The target is ketosteroid isomerase from Neoroseomonas, possibly one domain of the full protein.

Target sequence: MTNLPIPDADAATKAEIIDWLERFFACVREVDFKSAYPFWHDDIVIFGTFQELVRSRQAWTDTQWSNVWPRTKDFTLDAANTEVLASGDGSMAVAILPWTSTGFHPDGSEFPRPGRATIVLQKQPDGRWLGVHSHMSLGRGVPQDSHGNRPIKAR

The starting binder is a minibinder of 69 residues.

Starting design: SEKERLEREYQEASEELIELEFEAYELEEALKTAGGEEAEKIKAQIEAVLAKIKAVRERMVKLYLALKQ

Predicted complex (target, then binder):
């Protein structure tokens, strides 16, 4: 066998990335755009569940966040099934994770709205991790549209 | 229980980190339009906040690993 092993993150790096994910997911659950904003690089490229390709953090907020976060609830990380890869020098990480959430039909009744994500993170010189790419998709057969109307949290 | 205490401490540190990272972001944005002596004051504030962030992050990693056994 000449293949290198899969570069799983060490325990400390995995802890940092899982924590980053849990904190970001908490902001999503609270519809807290302002607290969530510094998690991400301002010049990212993203695939979300609402739009095709989105360029920039601001565009992502205006399109994906605005059209999804208030319309769903309970965005929850499946941390036990989260995989974290890291580059050899520890400067880049890739999180591969399932998530769950709750959607709303037009009549207000609820439905399960699970999905998955690949998130690429870059460690900054000051030690903070920033998301530099996210690719999210819904599970098979999950409706894209959701009709919740939760208020955006004011800071 | 010990587990419940560690979970509370982890949650408290997590909330603190969210606030500190937002504070750093706000200062970094303010720095973009600051000059002279005001810019130097903002840089010093950023340095102080980043030091707090580093300390809280290190504590959170220890708490996380303790909870995972």
């Amino acid at each position: 066998m000449t293949n290198l092993p899969i570069p799983d993150a060490d325990a400390a790096t995995k802890a940092e990335i899982i924590d980053w994910l849990e904190r970001f997911f908490a902001c999503v659950r609270e519809v807290d755009f302002k607290s969530a904003y510094p998690f991400w690089h301002d010049d990212i490229v993203i695939f979300g569940t609402f739009q095709e390709l989105v360029r920039s953090r601001q565009a992502w907020t205006d399109t994906q966040w605005s059209n999804v976060w208030p319309r769903t609830k309970d965005f929850t990380l499946d941390a036990a099934n989260t995989e974290v890869l890291a580059s050899g020098d520890g400067s880049m990480a890739v999180a591969i994770l399932p998530w769950t959430s709750t959607g709303f039909h037009p009549d207000g009744s609820e439905f399960p709205r699970p999905g998955r994500a690949t998130i690429v993170l870059q460690k900054q010189p000051d030690g903070r991790w920033l998301g530099v790419h996210s690719h999210m998709s819904l599970g098979r057969g999950v409706p894209q549209d959701s009709h919740g109307n939760r208020p955006i949290k004011a800071r | 229980s010990e587990k419940e205490r560690l979970e509370r401490e982890y949650q408290e540190a997590s909330e603190e980190l969210i606030e500190l990272e937002f504070e750093a972001y706000e200062l970094e944005e303010a720095l973009k339009t600051a000059g002279g002596e005001e810019a130097e004051k903002i840089k010093a504030q950023i340095e102080a906040v980043l030091a707090k962030i580093k300390a809280v992050r290190e504590r959170m990693v220890k708490l996380y690993l303790a909870l995972k056994q």

All structures and binding effects described here come from computation, not from experiments.

What happens when helix 2 of the starting design, the first template, takes I53D + R57Y?

Prediction: the pair is expected to reduce affinity strongly, so the template stays. In the template, binder Ile53 rests against target Arg128, while binder Arg57 only grazes Glu16, Asp126, Gly127 and Arg128 of the target. The variant settles into no reliable pose, so its new contacts can't be read. Replacing Arg57 removes a positive charge near two target acids, which may contribute.

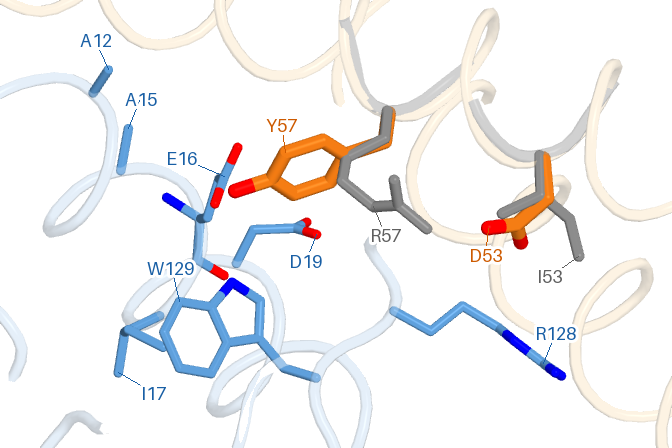
I53D + R57Y laid onto the earlier design's pose, with the old side chains gray, the new ones orange and target residues including Glu16, Asp19 and Arg128 blue. Throughout, dashed lines are the polar contacts of just the one model drawn; the text counts only contacts that most of the models share.

How does helix 1 respond to E21R + E28V?

Prediction: this design is also expected to reduce affinity by a large margin, and the template is unchanged. Binder Glu21 forms a salt bridge with target Arg23. Binder Glu28 pairs with target Arg128 but sits uncomfortably close to Asp126, another acid. No trustworthy pose emerges for the double variant. A likely problem is Arg21, which would bring positive charge towards the already positive Arg23.

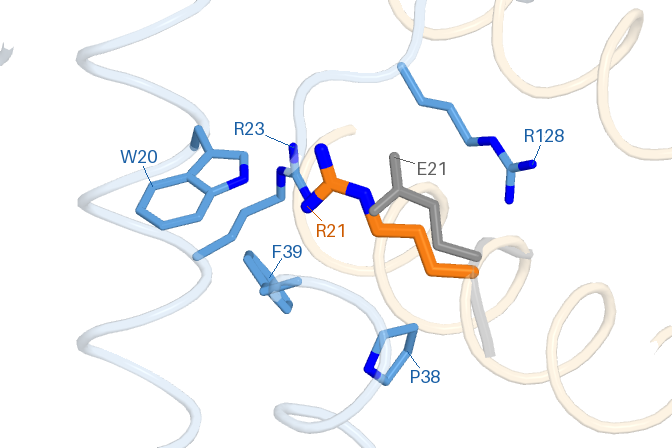
E21R laid onto the earlier design's pose, near target Arg23, Pro38 and Arg128.

Can helix 1 be trimmed slightly, with I18V + Y25F?

Prediction: even these small substitutions are expected to reduce affinity greatly; the template holds. Yet the listed contacts survive. Binder residue 18 still lies against target Arg23, and residue 25 still covers Tyr37 and Pro38. Val is a little smaller than Ile, and Phe lacks Tyr's hydroxyl, but the contacts don't explain so large a drop.

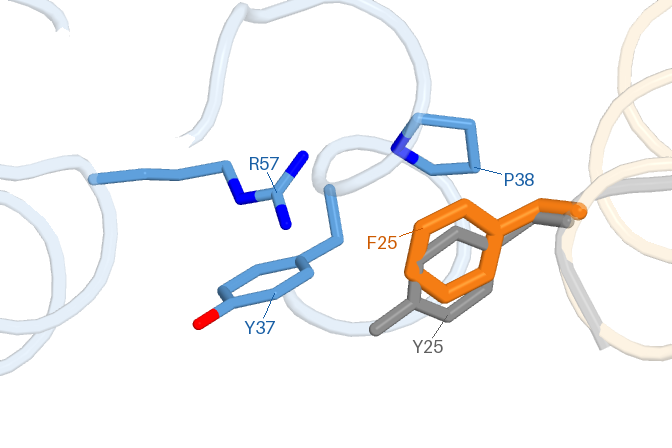
Y25F beside target Tyr37, Pro38 and Arg57.

What if the two aromatics of helix 1 change together, as F22Y + Y25M?

Prediction: affinity is expected to be strongly reduced, and the template remains in place. Binder Phe22 packs against Lys34, Pro38 and Arg155 of the target, and binder Tyr25 against Tyr37 and Pro38. The variant's pose is too uncertain to show what replaces those contacts. Met25 is flexible and has no aromatic ring to offer Tyr37, a plausible weakness, though the pair can't be separated.

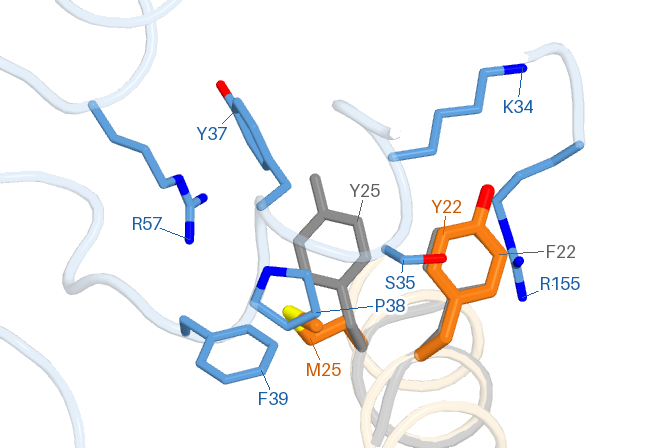
F22Y + Y25M laid onto the earlier design's pose, near target Lys34, Tyr37, Pro38 and Arg155.

Does the interface accept E21Q on helix 1 with L50Y on helix 2?

Prediction: this combination is expected to reduce affinity sharply, leaving the template as it was. Glu21 gives the binder its salt bridge to target Arg23, and Leu50 packs against target Asp126 and Arg128. Again the model finds no dependable arrangement. Gln is close to Glu in size but carries no charge, so losing the attraction to Arg23 may matter; the larger Tyr50 could also be at fault.

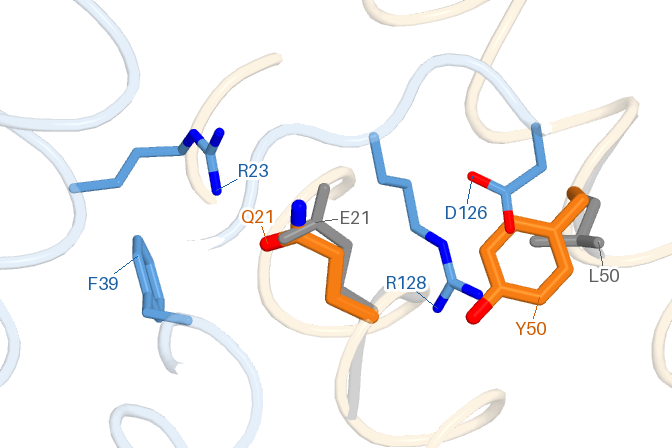
E21Q + L50Y laid onto the earlier design's pose, near target Arg23, Asp126 and Arg128.

What do L17M + E28K do, both on helix 1?

Prediction: together they are expected to enhance affinity strongly, and this design becomes the new template. Met17 keeps the contact with target Arg23 that Leu17 had. At position 28, Glu's pairing with target Arg128 and its clash of charge with Asp126 are swapped: Lys28 forms a salt bridge with Asp126 and now sits near the like-charged Arg128. Elsewhere, binder Ile18 gains Cys27, Met60 gains Arg23 and Val61 gains Glu16, while Ser14 loses Arg23, Ile53 loses Arg128 and Val61 loses Ala12. The new attraction to Asp126 probably helps, but the gain belongs to the pair.

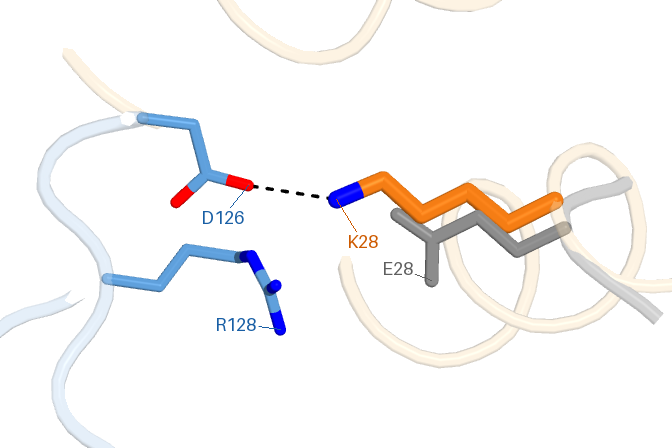
E28K between target Asp126 and Arg128.

With that new template, what follows from E19Q on helix 1 and M60L on helix 2?

Prediction: the design is expected to reduce affinity severely and isn't carried forward. Binder Glu19 has a salt bridge with target Arg155; Gln19 hardly touches it. Met60 spans target Asp19 and Arg23, whereas Leu60 keeps only Asp19. Binder Tyr10 also stops packing on Asp19, and Val61 loses its backbone hydrogen bond there, though Ser14 regains Arg23. Loss of the charge at position 19 is a reasonable partial explanation.

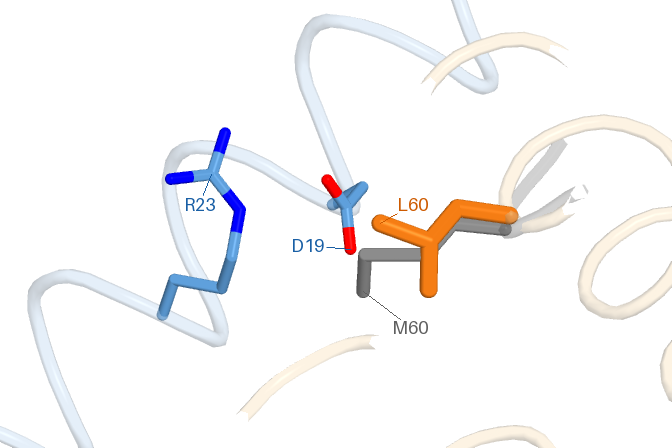
M60L beside target Asp19 and Arg23.

Is helix 1 better served by S14D + E21K?

Prediction: no; the substitutions are expected to reduce affinity strongly, and the template stands. Binder Ser14 makes only slight contact with target Arg23, while Glu21 holds it through a salt bridge. The variant has no reliable pose. An acid at 14 might look inviting beside Arg23, but Lys21 would probably repel that same residue.

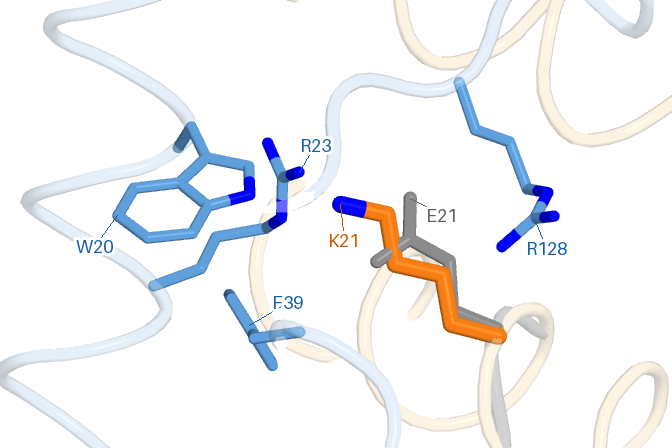
E21K laid onto the earlier design's pose, near target Arg23, Trp20 and Arg128.

How does helix 2 cope with R57E + Y64A?

Prediction: this design is expected to reduce affinity by a wide margin, so the template is kept. Binder Arg57 packs on target Glu16, and its side chain hydrogen-bonds to the backbone of Gly127. Binder Tyr64 covers target Ala15 and Ile18. The variant's placement is unresolved. Glu57 would face Glu16 with the same charge, while Ala64 would give up most of Tyr's surface; either could hurt.

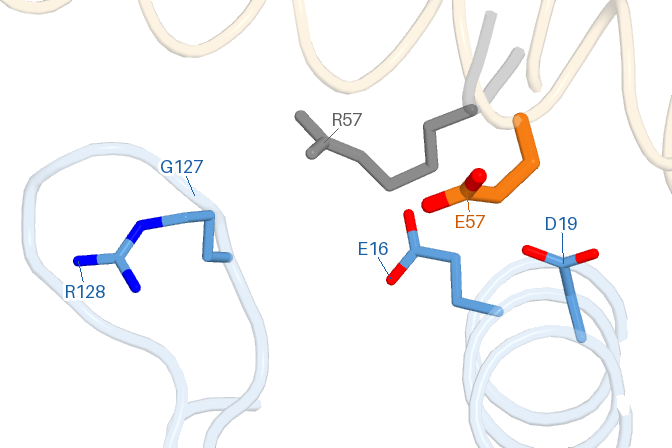
R57E near target Glu16, Asp19, Gly127 and Arg128.

What becomes of helix 1 with Y10F + E19K?

Prediction: affinity is expected to be strongly reduced, and the template doesn't change. Binder Tyr10 packs on target Asp19 and hydrogen-bonds to it; Phe10, without the hydroxyl, only brushes it. Glu19's salt bridge with target Arg155 disappears, and Lys19 finds no lasting partner. Binder Phe22 does gain Pro38. The likeliest reading is that lost polar and charged pairings outweigh that extra packing.

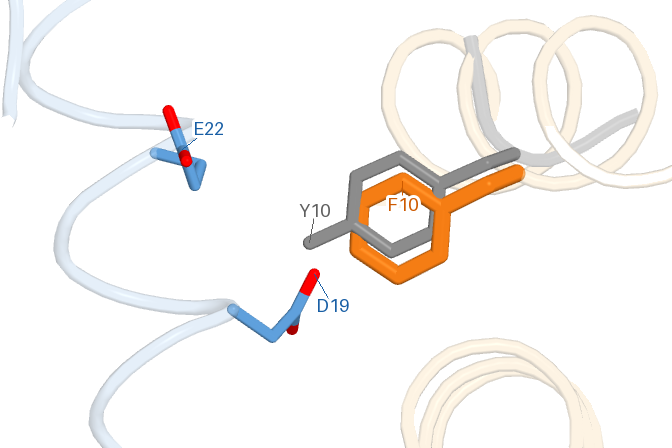
Y10F near target Asp19 and Glu22.

Can E21F on helix 1 and R57E on helix 2 work together?

Prediction: they are expected to reduce affinity heavily, and the template survives. The template's binder Glu21 is paired with target Arg23, and its Arg57 reaches target Glu16 and the backbone of Gly127. Neither new side chain can be placed with confidence. Both substitutions discard a favorable charge, Phe21 by being neutral and Glu57 by matching Glu16, which may explain the loss.

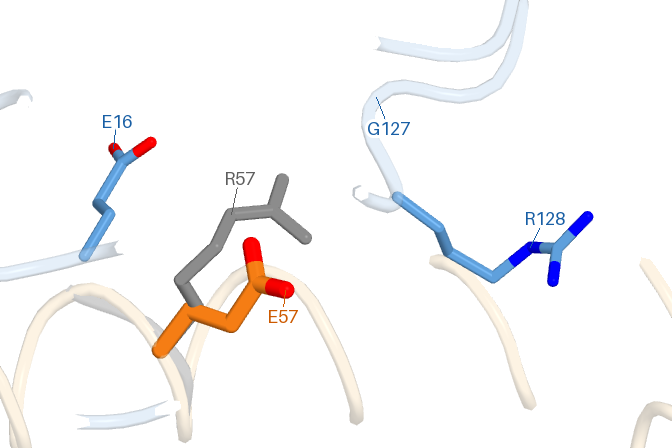
R57E laid onto the earlier design's pose, near target Glu16, Gly127 and Arg128.

What changes when helix 1 takes F22Y + A24L?

Prediction: the pair is expected to enhance affinity, a plain gain though not a large one, and it becomes the template. Tyr22 keeps Phe22's contacts with target Lys34 and Arg155 and adds Pro38. Ala24 had no steady target contact, whereas Leu24 packs on Arg128, which binder Ile53 also touches again. The larger side chain at 24 plausibly buries more surface, but the two substitutions weren't tested apart.

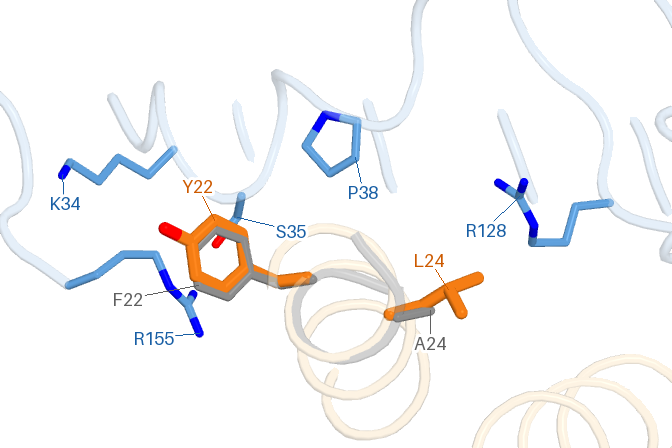
F22Y + A24L near target Lys34, Pro38, Arg128 and Arg155.

From here, what do M17L on helix 1 and R57T on helix 2 bring?

Prediction: this design is expected to reduce affinity strongly and is set aside. Binder Met17 packs on target Arg23, and Arg57 on target Glu16 and Gly127. The variant yields no firm pose. Leu17 was present in the starting design, so it isn't inherently unworkable; the short, uncharged Thr57, which can't match Arg's reach or charge, is a reasonable suspect.

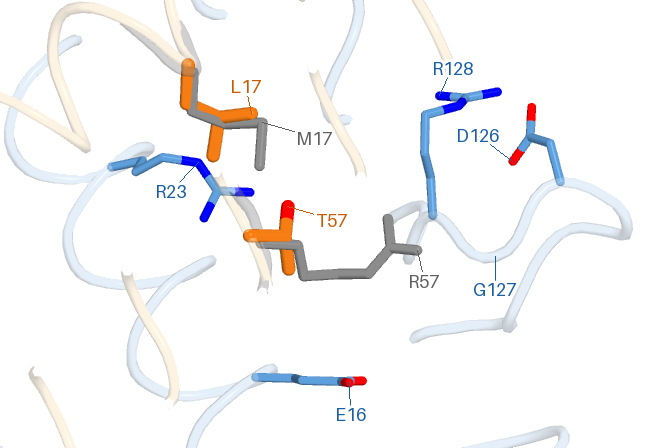
M17L + R57T laid onto the earlier design's pose, near target Glu16, Arg23, Asp126 and Gly127.

Do L24I on helix 1 and V61I on helix 2 preserve the fit?

Prediction: they are expected to reduce affinity markedly, by a large step, so the template persists. Ile24 still packs on target Arg128, and Ile61 still meets Ala15 and Glu16. But residue 61's backbone hydrogen bond to target Asp19 is gone. Binder Ile53 loses Arg128, Arg57 loses Gly127 and Leu65 loses Ala15. The added bulk at 61 may disturb helix 2's fit.

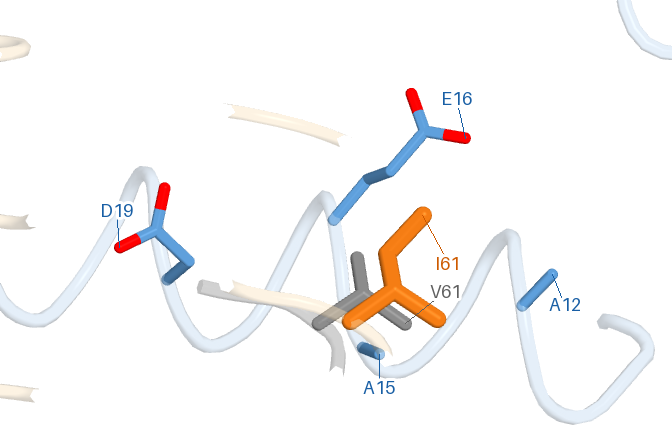
V61I near target Ala12, Ala15, Glu16 and Asp19.

Will helix 2 tolerate R57K + L65F?

Prediction: the design is expected to reduce affinity, plainly but less drastically than most of the losses so far; the template stays. Lys57 keeps the positive charge but not Arg57's contacts with target Glu16 and Gly127, and it ends up near the like-charged Arg128. Binder Leu65 packs on target Ala15, while Phe65 has no steady contact. Charge alone seems not to replace Arg57's fit.

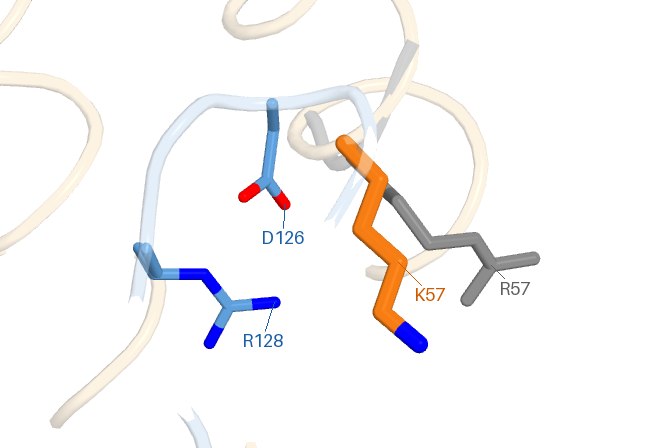
R57K near target Asp126 and Arg128, with the old binder laid onto the new pose.

What about K54R + V61A, again on helix 2?

Prediction: this pair is expected to reduce affinity strongly and isn't adopted. Residue 54 has no steady target contact as Lys or Arg. Ala61 keeps the backbone hydrogen bond to target Asp19 but loses Val's packing on Ala15 and Glu16. Binder Ile53 and Arg57 also lose Arg128 and Gly127, respectively. Ala's smaller side chain probably leaves too little surface at 61.

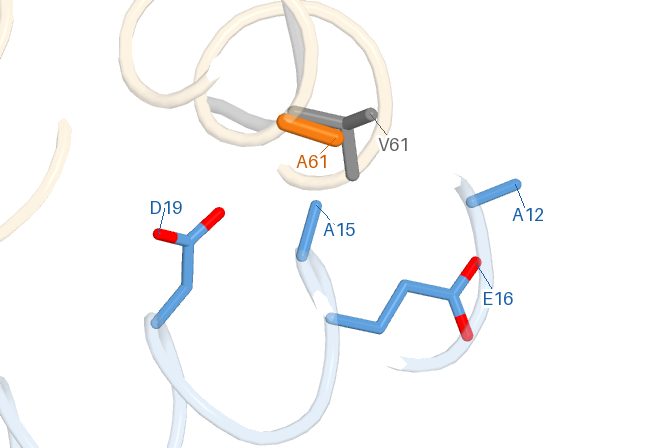
V61A near target Ala12, Ala15, Glu16 and Asp19.

And how do S14I + E21H affect helix 1?

Prediction: affinity is expected to fall steeply, and the template remains the best design. Binder Ser14 barely meets target Arg23, whose main charged partner is binder Glu21. The variant can't be placed reliably. His21 lacks Glu's negative charge, so the salt bridge is probably lost, although the bulkier Ile14 may share the blame.

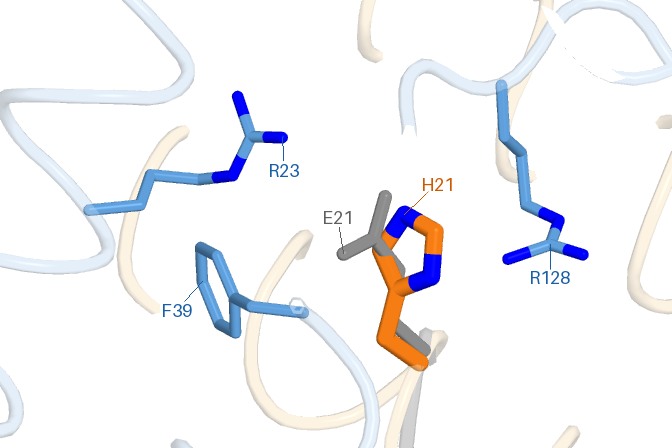
E21H laid onto the earlier design's pose, near target Arg23, Phe39 and Arg128.

The overall best is therefore the starting design with L17M + F22Y + A24L + E28K, expected to enhance affinity strongly over the start.

Final design: SEKERLEREYQEASEEMIELEYELYELKEALKTAGGEEAEKIKAQIEAVLAKIKAVRERMVKLYLALKQ

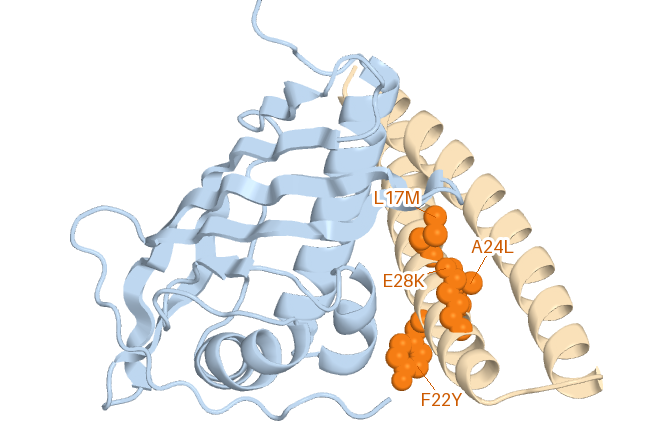
The whole final complex, with the target pale blue, the binder pale orange and the side chains that differ from the start shown as orange spheres.

What does this target want from a binder? The predictions favor matching its charges first. Binder position 21 should stay Glu to face target Arg23: Arg, Lys, Gln, His and Phe all come out worse, though always alongside another substitution. Glu19 suits Arg155 in the same way, and Lys28 suits Asp126. At 57, Arg is favored near Glu16 and Gly127; Tyr, Glu, Thr and even Lys fall short, again in pairs.

Around these charges, the predictions favor side chains that fit closely. Tyr10 serves Asp19 with both packing and a hydrogen bond, Tyr25 covers Tyr37 and Pro38, and Tyr64 covers Ala15 and Ile18. Tyr22 works alongside Leu24, which adds contact with Arg128, but failed alongside Met25. Val61 looks well sized, since both Ile and Ala accompany losses. Met17 and Met60 both lie against Arg23.

The main things to avoid are positive charge facing Arg23 or Arg155, negative charge facing Glu16, and casual resizing of packed positions. Because every trial paired two substitutions, the blame or credit for any single one remains tentative.